The target is a carrier domain-containing protein, or possibly one domain of it.

Target sequence: MSNEQSDDLMSVISEVFAPLEVSRDSTFDDLTADSVSLLRLMVAIQSKFDVDLDVVDMFTVGNVGELIDLVEGRMAHRGVAST

Its binding site is mostly helical and spans two stretches, Asp34 to Val43 and Asp54 to Phe59, where nonpolar side chains lie among polar and charged ones. The binder is a 94-residue minibinder that faces this site with helices 1 and 3.

Starting binder sequence: SIITPREREGAIAFIEDLVAGLLREIRANAVSPELLARYEAEKPPLEAQGDGYLAQIRSGEIGDRESFGEAADALIVRGREILAEVKRRRAASN

Here is the predicted structure of the unmutated complex.
């Protein structure tokens, strides 16, 4: 995945949890995320990147880095599968 | 797709936290005795709705990602309806 896509995705995540500082190592506990905020984040990512993401994905990942990796992997897989 | 036993544990925790989060937001807007009374009246039915879904998740009646998503969405829809009404009454009272 390109650094540009990773930066865009991190920007979306950072906006949801502003003004908290977000890094790939941030857990959702670190960000004081609750189920409502995770759903808000899910919708934001789905809207911006047009990626398949569901509620189970949101509580299955352990930190921001894992979420980024999951989303980027699905964007790459979708490009291969949908041709 | 079918949720695994580990995902079921996560789904239960997610629903519990979702109900708590919705109630917390509604409570924060219940800034008058009348609004607090409305919050107290709405709390048990919302908790019961959540408890119903939790029972279905534990029993396997809700056993796939789509069914779980529908339950979470139904809770969000109901919680937001209550929140909107509380906010409307708060604005009308001020």
């Amino acid at each position: 995945m390109s650094n540009e896509q990773s930066d865009d995705l991190m920007s979306v995540i950072s906006e949801v949890f502003a003004p908290l500082e977000v890094s790939r190592d941030s857990t959702f506990d670190d960000l004081t995320a609750d189920s409502v905020s995770l759903l808000r984040l899910m919708v934001a990512i789905q809207s911006k990147f047009d990626v398949d993401l569901d509620v189970v994905d949101m509580f299955t990942v352990g930190n921001v880095g894992e979420l980024i990796d999951l989303v980027e992997g699905r964007m790459a897989h979708r490009g291969v599968a949908s041709t | 797709s079918i949720i695994t036993p580990r995902e079921r544990e996560g789904a239960i925790a997610f629903i519990e936290d979702l109900v708590a989060g919705l109630l917390r937001e509604i409570r924060a807007n219940a800034v008058s005795p009348e609004l607090l009374a409305r919050y107290e009246a709405e709390k048990p039915p919302l908790e019961a709705q959540g408890d119903g879904y939790l029972a279905q998740i534990r029993s396997g009646e809700i056993g796939d990602r789509e069914s779980f998503g529908e339950a979470a969405d139904a809770l969000i829809v109901r919680g937001r309806e209550i929140l909107a009404e509380v906010k409307r009454r708060r604005a009308a009272s001020n």

All structures and outcomes described here are computed predictions rather than measurements, and real binding may differ.

At the start, the binder's helix 1 reaches both stretches, with Phe14 bridging them. On helix 3, binder Arg65 and Phe68 face the second stretch, while Ile76 rests on target Leu39. Each candidate is made from the current lead, the best design so far, and compared with it. Replacements always refer to the binder.

## Candidate 1: position 14

Would the p.Phe14Trp variant be expected to bind less well than the starting design? Yes, far less well. Binder Phe14, on helix 1, nestles among target Ser35, Leu38, Leu39, Val55 and Phe59, and its backbone hydrogen-bonds to Ser35. With tryptophan, no reliable binding arrangement emerges. The larger double ring probably cannot fit such enclosed surroundings, and Phe14 stays.

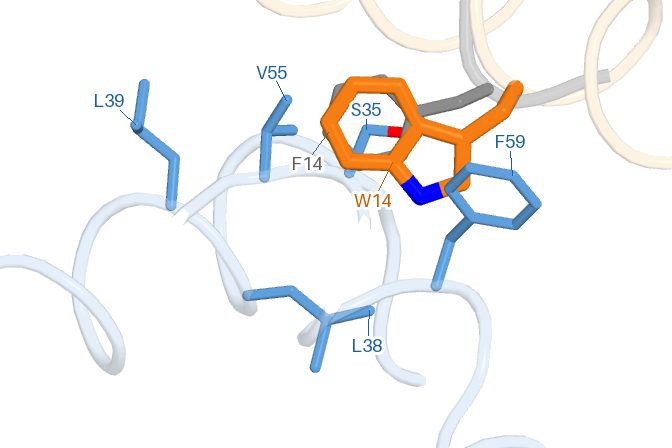
Close-up of p.Phe14Trp, with the old side chain gray, the new one orange, and target Ser35, Leu38, Leu39, Val55 and Phe59 blue. In every panel, a dashed line is a polar contact in that particular model; the description keeps to bonds found in a majority of the models.

## Candidate 2: position 7

Does p.Glu7Trp make this a better binder in the prediction? No, a much worse one. Binder Glu7, early in helix 1, lies against target Val56. Tryptophan might seem a natural partner for valine, but the variant cannot be placed on the target with confidence. Excess bulk is one possible cause.

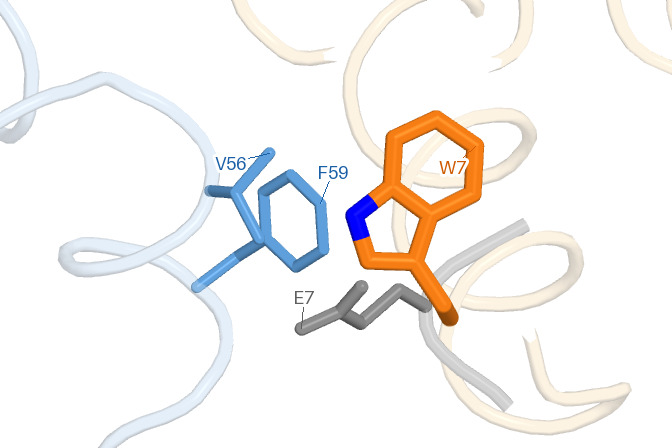
The p.Glu7Trp variant laid onto the earlier pose, beside target Val56 and Phe59.

## Candidate 3: position 68

Could p.Phe68Tyr weaken the interaction with the target? Yes, it is predicted to weaken it greatly. Binder Phe68, on helix 3, meets the nonpolar patch of target Val55, Val56 and Phe59. Tyrosine adds only a hydroxyl, yet the modelled complex becomes uncertain. That group may crowd the patch or be buried without a hydrogen-bond partner.

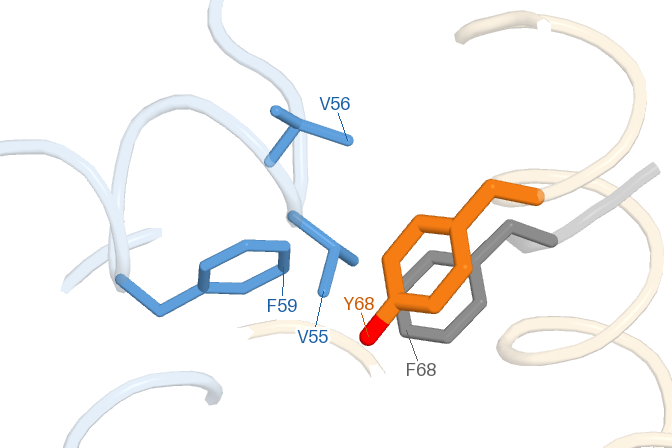
Replacement p.Phe68Tyr beside target Val55, Val56 and Phe59.

## Candidate 4: position 10

Would the p.Gly10Ile variant bind less well than the current lead? Yes, it is predicted to bind far less well. Binder Gly10, on helix 1, only grazes target Phe59, which might suggest a gap to fill. Isoleucine, however, yields no dependable docking arrangement. The helix may pass too close to the target to accommodate a branched side chain.

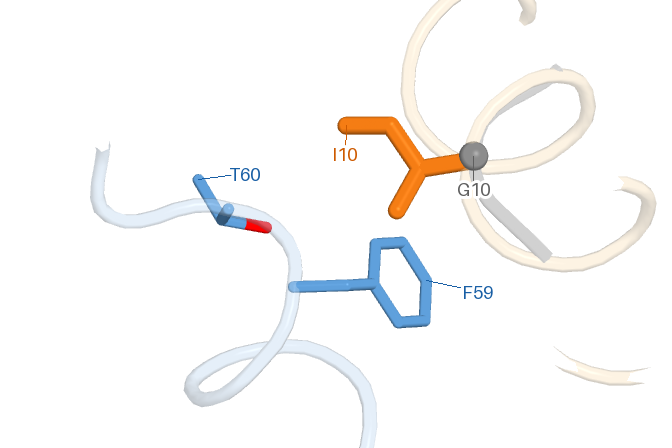
The p.Gly10Ile variant laid onto the earlier pose, with target Phe59 and Thr60.

## Candidate 5: position 80

Does p.Arg80Glu improve predicted binding? Yes, it does. Binder Arg80, on helix 3, has no lasting contact with the target, whereas Glu80 forms a salt bridge with target Arg40. Reversing the charge plausibly turns an unfavorable neighbor into a partner. Elsewhere, binder Leu18 gains contact with target Val36, and binder Ala11 loses contact with target Phe59. This candidate becomes the current lead.

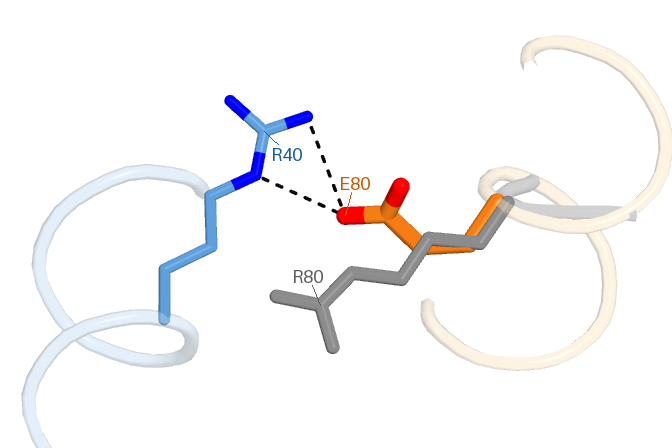
Replacement p.Arg80Glu and target Arg40, with the old binder laid onto the new pose.

## Candidate 6: positions 68 and 76

Could p.Phe68Lys + p.Ile76Asn weaken the interaction? Yes, a large loss is predicted. On binder helix 3, Lys68 gives up phenylalanine's contacts with target Val55, Val56 and Phe59, while Asn76 touches target Leu39 as isoleucine did. Binder Glu7 also parts from target Val56, and binder Phe14 from target Leu38. Polar side chains probably suit these nonpolar surfaces poorly, though neither replacement can be blamed alone.

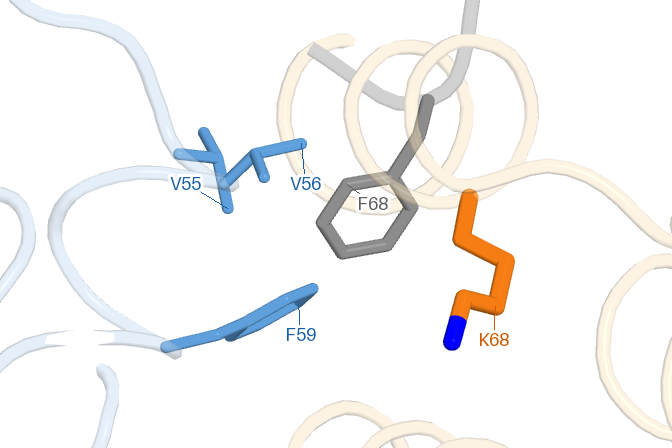
Replacement p.Phe68Lys with target Val55, Val56 and Phe59.

## Candidate 7: position 7

Would the p.Glu7Asp variant be expected to bind less well than the current lead? Yes, by a wide margin. Aspartate keeps the charge but is one carbon shorter, and the contact with target Val56 disappears. Binder Phe14 also loses target Leu38, and binder Phe68 loses target Val56. Since tryptophan fares badly too, glutamate may offer a useful combination of reach and slimness.

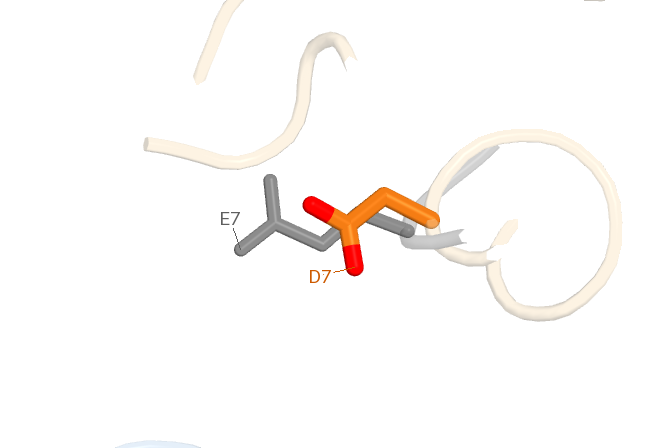
Replacement p.Glu7Asp, with the old binder laid onto the new pose.

## Candidate 8: position 72

Does p.Ala72Leu make this a better binder? No, it is predicted to be far worse. Binder Ala72, on helix 3, sits against target Val55, and so does leucine. The contacts do not explain the drop, although a larger side chain could strain a close fit.

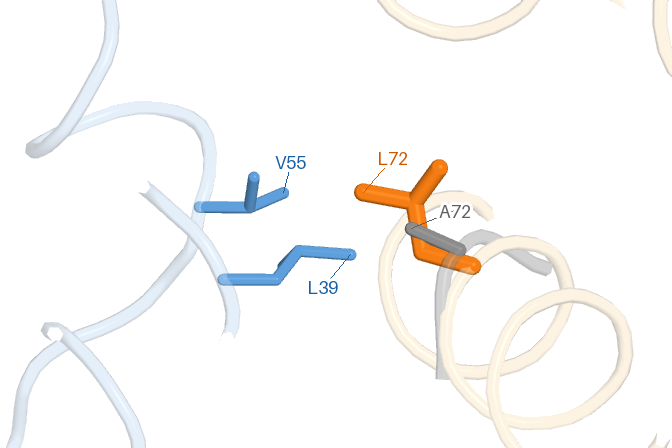
Replacement p.Ala72Leu near target Leu39 and Val55.

## Candidate 9: position 69

Could p.Gly69Asn weaken the interaction? Unlikely; predicted binding stays similar. Binder Gly69, on helix 3, just brushes target Val55. Asparagine leans on target Asp54 and hydrogen-bonds to the backbone of Val55. The cost of stripping water from its amide may offset those gains, and the replacement is not carried forward.

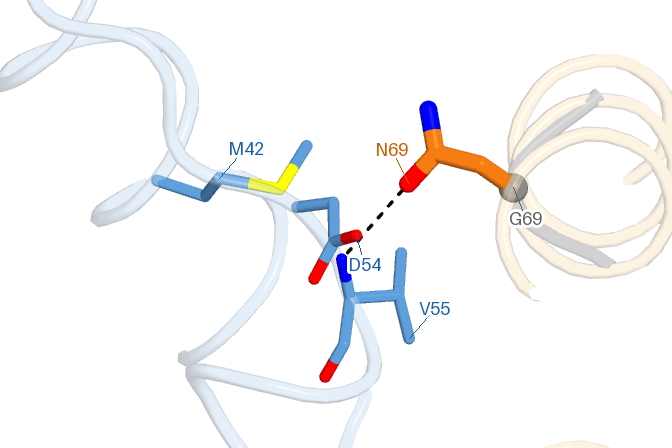
Replacement p.Gly69Asn with target Met42, Asp54 and Val55.

## Candidate 10: positions 10 and 17

Would the p.Gly10Lys + p.Asp17Leu variant bind less well than the current lead? Yes, far less well in the prediction. On binder helix 1, Lys10 makes fuller contact with target Phe59 than glycine does. Binder Asp17 hydrogen-bonds to both the side chain and backbone of target Ser35, despite the nearby negative charge of target Asp34. Leucine removes that repulsion but forfeits the bonds and scarcely reaches Ser35. The lost bonds, crowding at position 10, or both could be responsible.

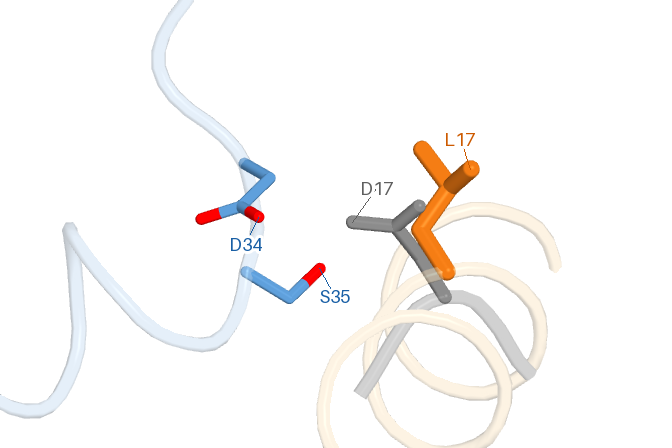
Replacement p.Asp17Leu beside target Asp34 and Ser35.

## Candidate 11: positions 17 and 18

Does p.Asp17Ala + p.Leu18Glu improve predicted binding? No, it makes it much worse, and no convincing complex is found. Alanine cannot make binder Asp17's hydrogen bonds to target Ser35. Next along helix 1, glutamate brings a charge to where binder Leu18 covers target Ser35, Val36 and Leu39, a largely nonpolar surface. Either change could be costly, and this pairing cannot separate them.

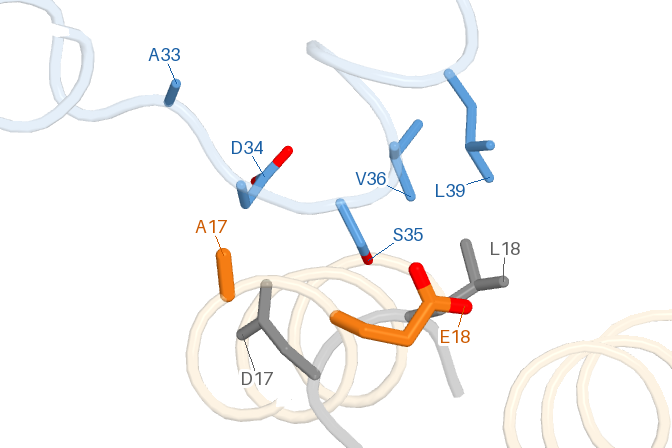
Replacements p.Asp17Ala + p.Leu18Glu with target Ala33, Asp34, Ser35, Val36 and Leu39.

## Candidate 12: position 25

Could p.Glu25Gln weaken the interaction? Probably not; it is expected to stay about the same. Binder Glu25, on helix 1, forms a salt bridge with target Arg40, and glutamine substitutes a hydrogen bond to the same residue. A neutral partner seems sufficient, perhaps because binder Glu80 already supplies a countercharge. The current lead keeps Glu25.

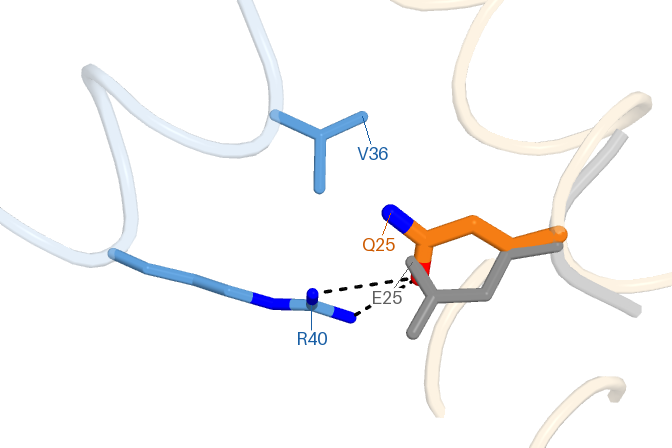
Replacement p.Glu25Gln near target Val36 and Arg40.

## Candidate 13: positions 69 and 76

Would the p.Gly69Thr + p.Ile76Leu variant bind less well than the current lead? No, it is predicted to bind better. Where glycine hardly meets the target, binder Thr69 fits against target Met42, Asp54 and Val55 and hydrogen-bonds to the Val55 backbone. Binder Leu76 keeps isoleucine's contact with target Leu39 and adds Arg40. Binder Arg65 settles against target Asp54, and target Leu39 gains binder Ala72 while losing binder Phe14.

Helix 3 appears to sit more snugly, but neither replacement is tested alone. Asparagine at position 69 also bonds to that backbone without benefit, so the bond is unlikely to be the whole explanation. Both replacements are carried forward.

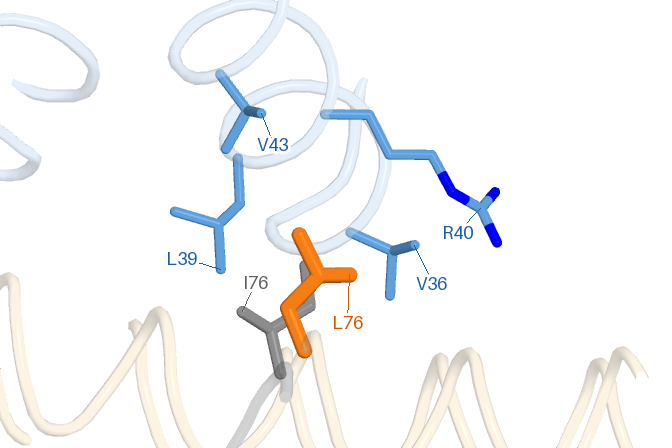
Replacement p.Ile76Leu among target Val36, Leu39, Arg40 and Val43.

## Candidate 14: position 76

Does p.Leu76Met make this a better binder? No, it is predicted to be much the same. Methionine retains leucine's contacts with target Leu39 and Arg40 and extends to Val36, while binder Ala72 loses target Leu39. The position seems to accept either nonpolar shape, and Leu76 stays.

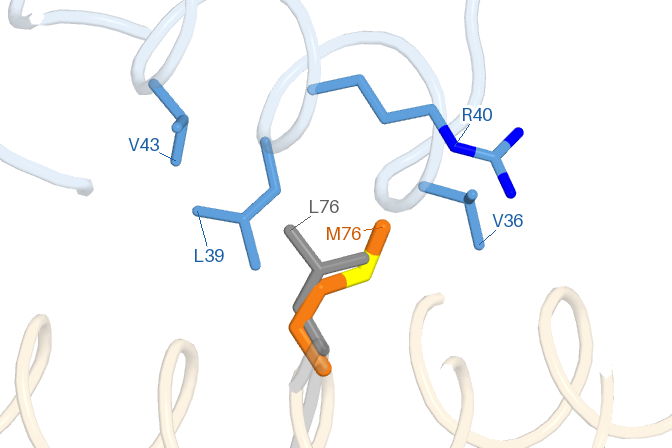
Replacement p.Leu76Met among target Val36, Leu39, Arg40 and Val43.

## Candidate 15: position 68

Could p.Phe68Val weaken the interaction? Unlikely; it is predicted to strengthen it. Binder Phe68 touches target Val55, Val56 and Phe59, whereas valine reaches only Val55. Binder Ala11 regains target Phe59, and binder Leu76 loses target Arg40. The contacts alone do not account for the gain. A compact nonpolar residue may let helix 1 settle better, which would fit the poor result with tyrosine. This candidate becomes the current lead.

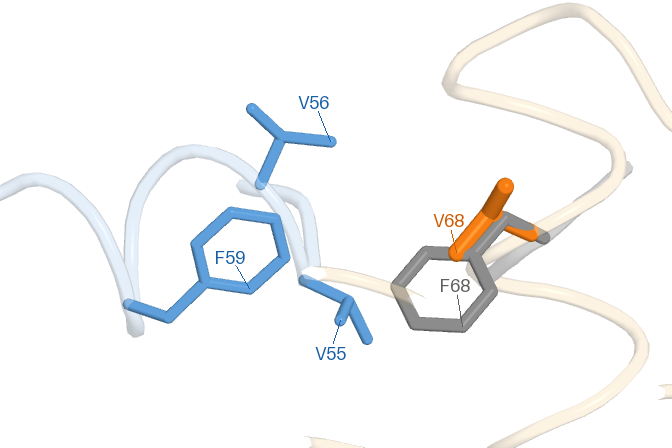
Replacement p.Phe68Val facing target Val55, Val56 and Phe59.

## Candidate 16: positions 11 and 65

Would the p.Ala11Tyr + p.Arg65Tyr variant be expected to bind less well than the current lead? Yes, much less well. On binder helix 1, Tyr11 adds target Val55 to alanine's contact with Phe59. On helix 3, Tyr65 keeps target Val56 but loses arginine's salt bridges to target Asp54 and Asp57, along with its proximity to the like-charged target Arg74. Binder Glu7, Phe14 and Thr69 also lose target Val56, Leu38 and Met42, respectively. Lost charge pairing, wedging by Tyr11, or both may be the cause.

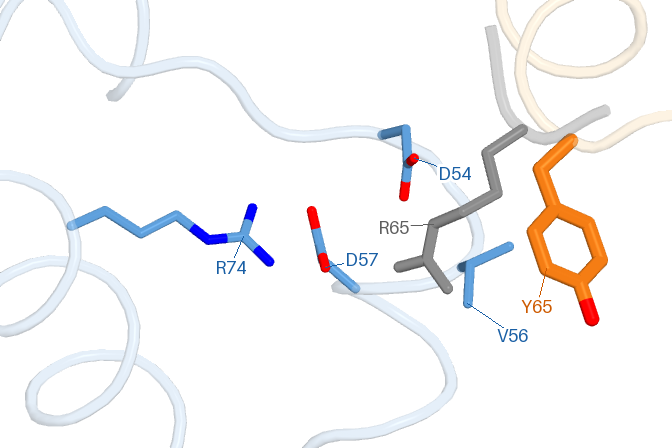
Replacement p.Arg65Tyr with target Asp54, Val56, Asp57 and Arg74.

## Candidate 17: position 46

Does p.Leu46Phe improve predicted binding? No, it makes no clear difference. Binder position 46 lies on helix 2, where neither leucine nor phenylalanine consistently touches the target, which probably explains the tolerance. The current lead is unchanged.

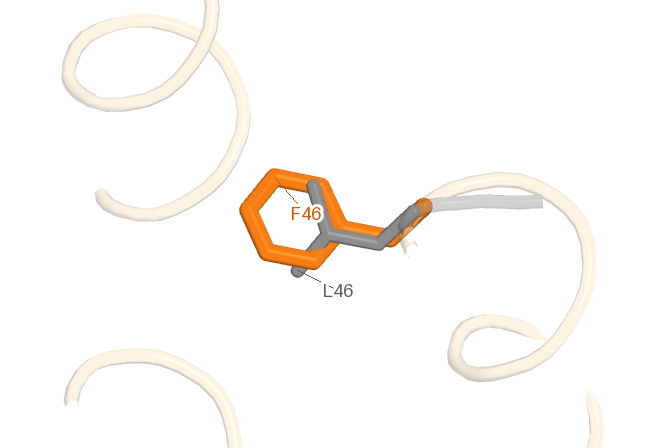
Close-up of p.Leu46Phe in the binder.

## Candidate 18: position 2

Could p.Ile2Pro weaken the interaction? Unlikely; computed binding remains similar. Binder position 2 sits in the loop before helix 1, and neither residue holds a contact with the target. Proline's rigid backbone is probably easy to accommodate outside a helix. Ile2 is retained.

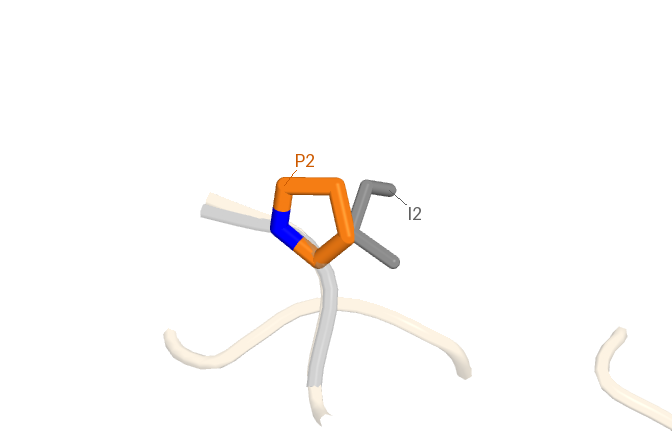
Close-up of p.Ile2Pro in the binder.

## What this target wants from a binder

The best design overall is candidate 15, which carries p.Phe68Val + p.Gly69Thr + p.Ile76Leu + p.Arg80Glu. It is predicted to bind far better than the starting design, with a confidently modelled interface.

Final binder sequence: SIITPREREGAIAFIEDLVAGLLREIRANAVSPELLARYEAEKPPLEAQGDGYLAQIRSGEIGDRESVTEAADALLVRGEEILAEVKRRRAASN

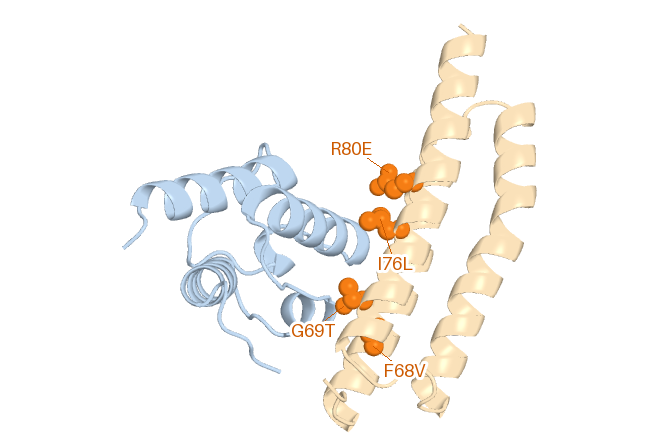
The whole final complex, with the target pale blue, the binder pale orange, and side chains that differ from the start as orange spheres.

On binder helix 1, the predictions favor Phe14 bridging the site and Glu7 reaching target Val56. They also support keeping binder Asp17 bonded to target Ser35 and binder Leu18 over target Val36 and Leu39, though that evidence comes from paired replacements. Binder Arg24, never varied, pairs with target Asp34.

On helix 3, the predictions favor modest side chains against the target's nonpolar surface: valine at 68, alanine at 72, and threonine at 69 together with leucine or methionine at 76. Complementary charges flank them, with binder Arg65 facing target Asp54 and Asp57, and binder Glu80 facing target Arg40. That arginine also accepts either glutamate or glutamine at binder position 25.

The predictions disfavor tryptophan at binder positions 7 and 14, aspartate at 7, bulky residues at 10 and 72, and tyrosine at 68. Paired replacements further suggest avoiding polar side chains at 18, 68 and 76, and tyrosines at 11 and 65 together. Across this site, they favor matched size and polarity over simply adding contacts.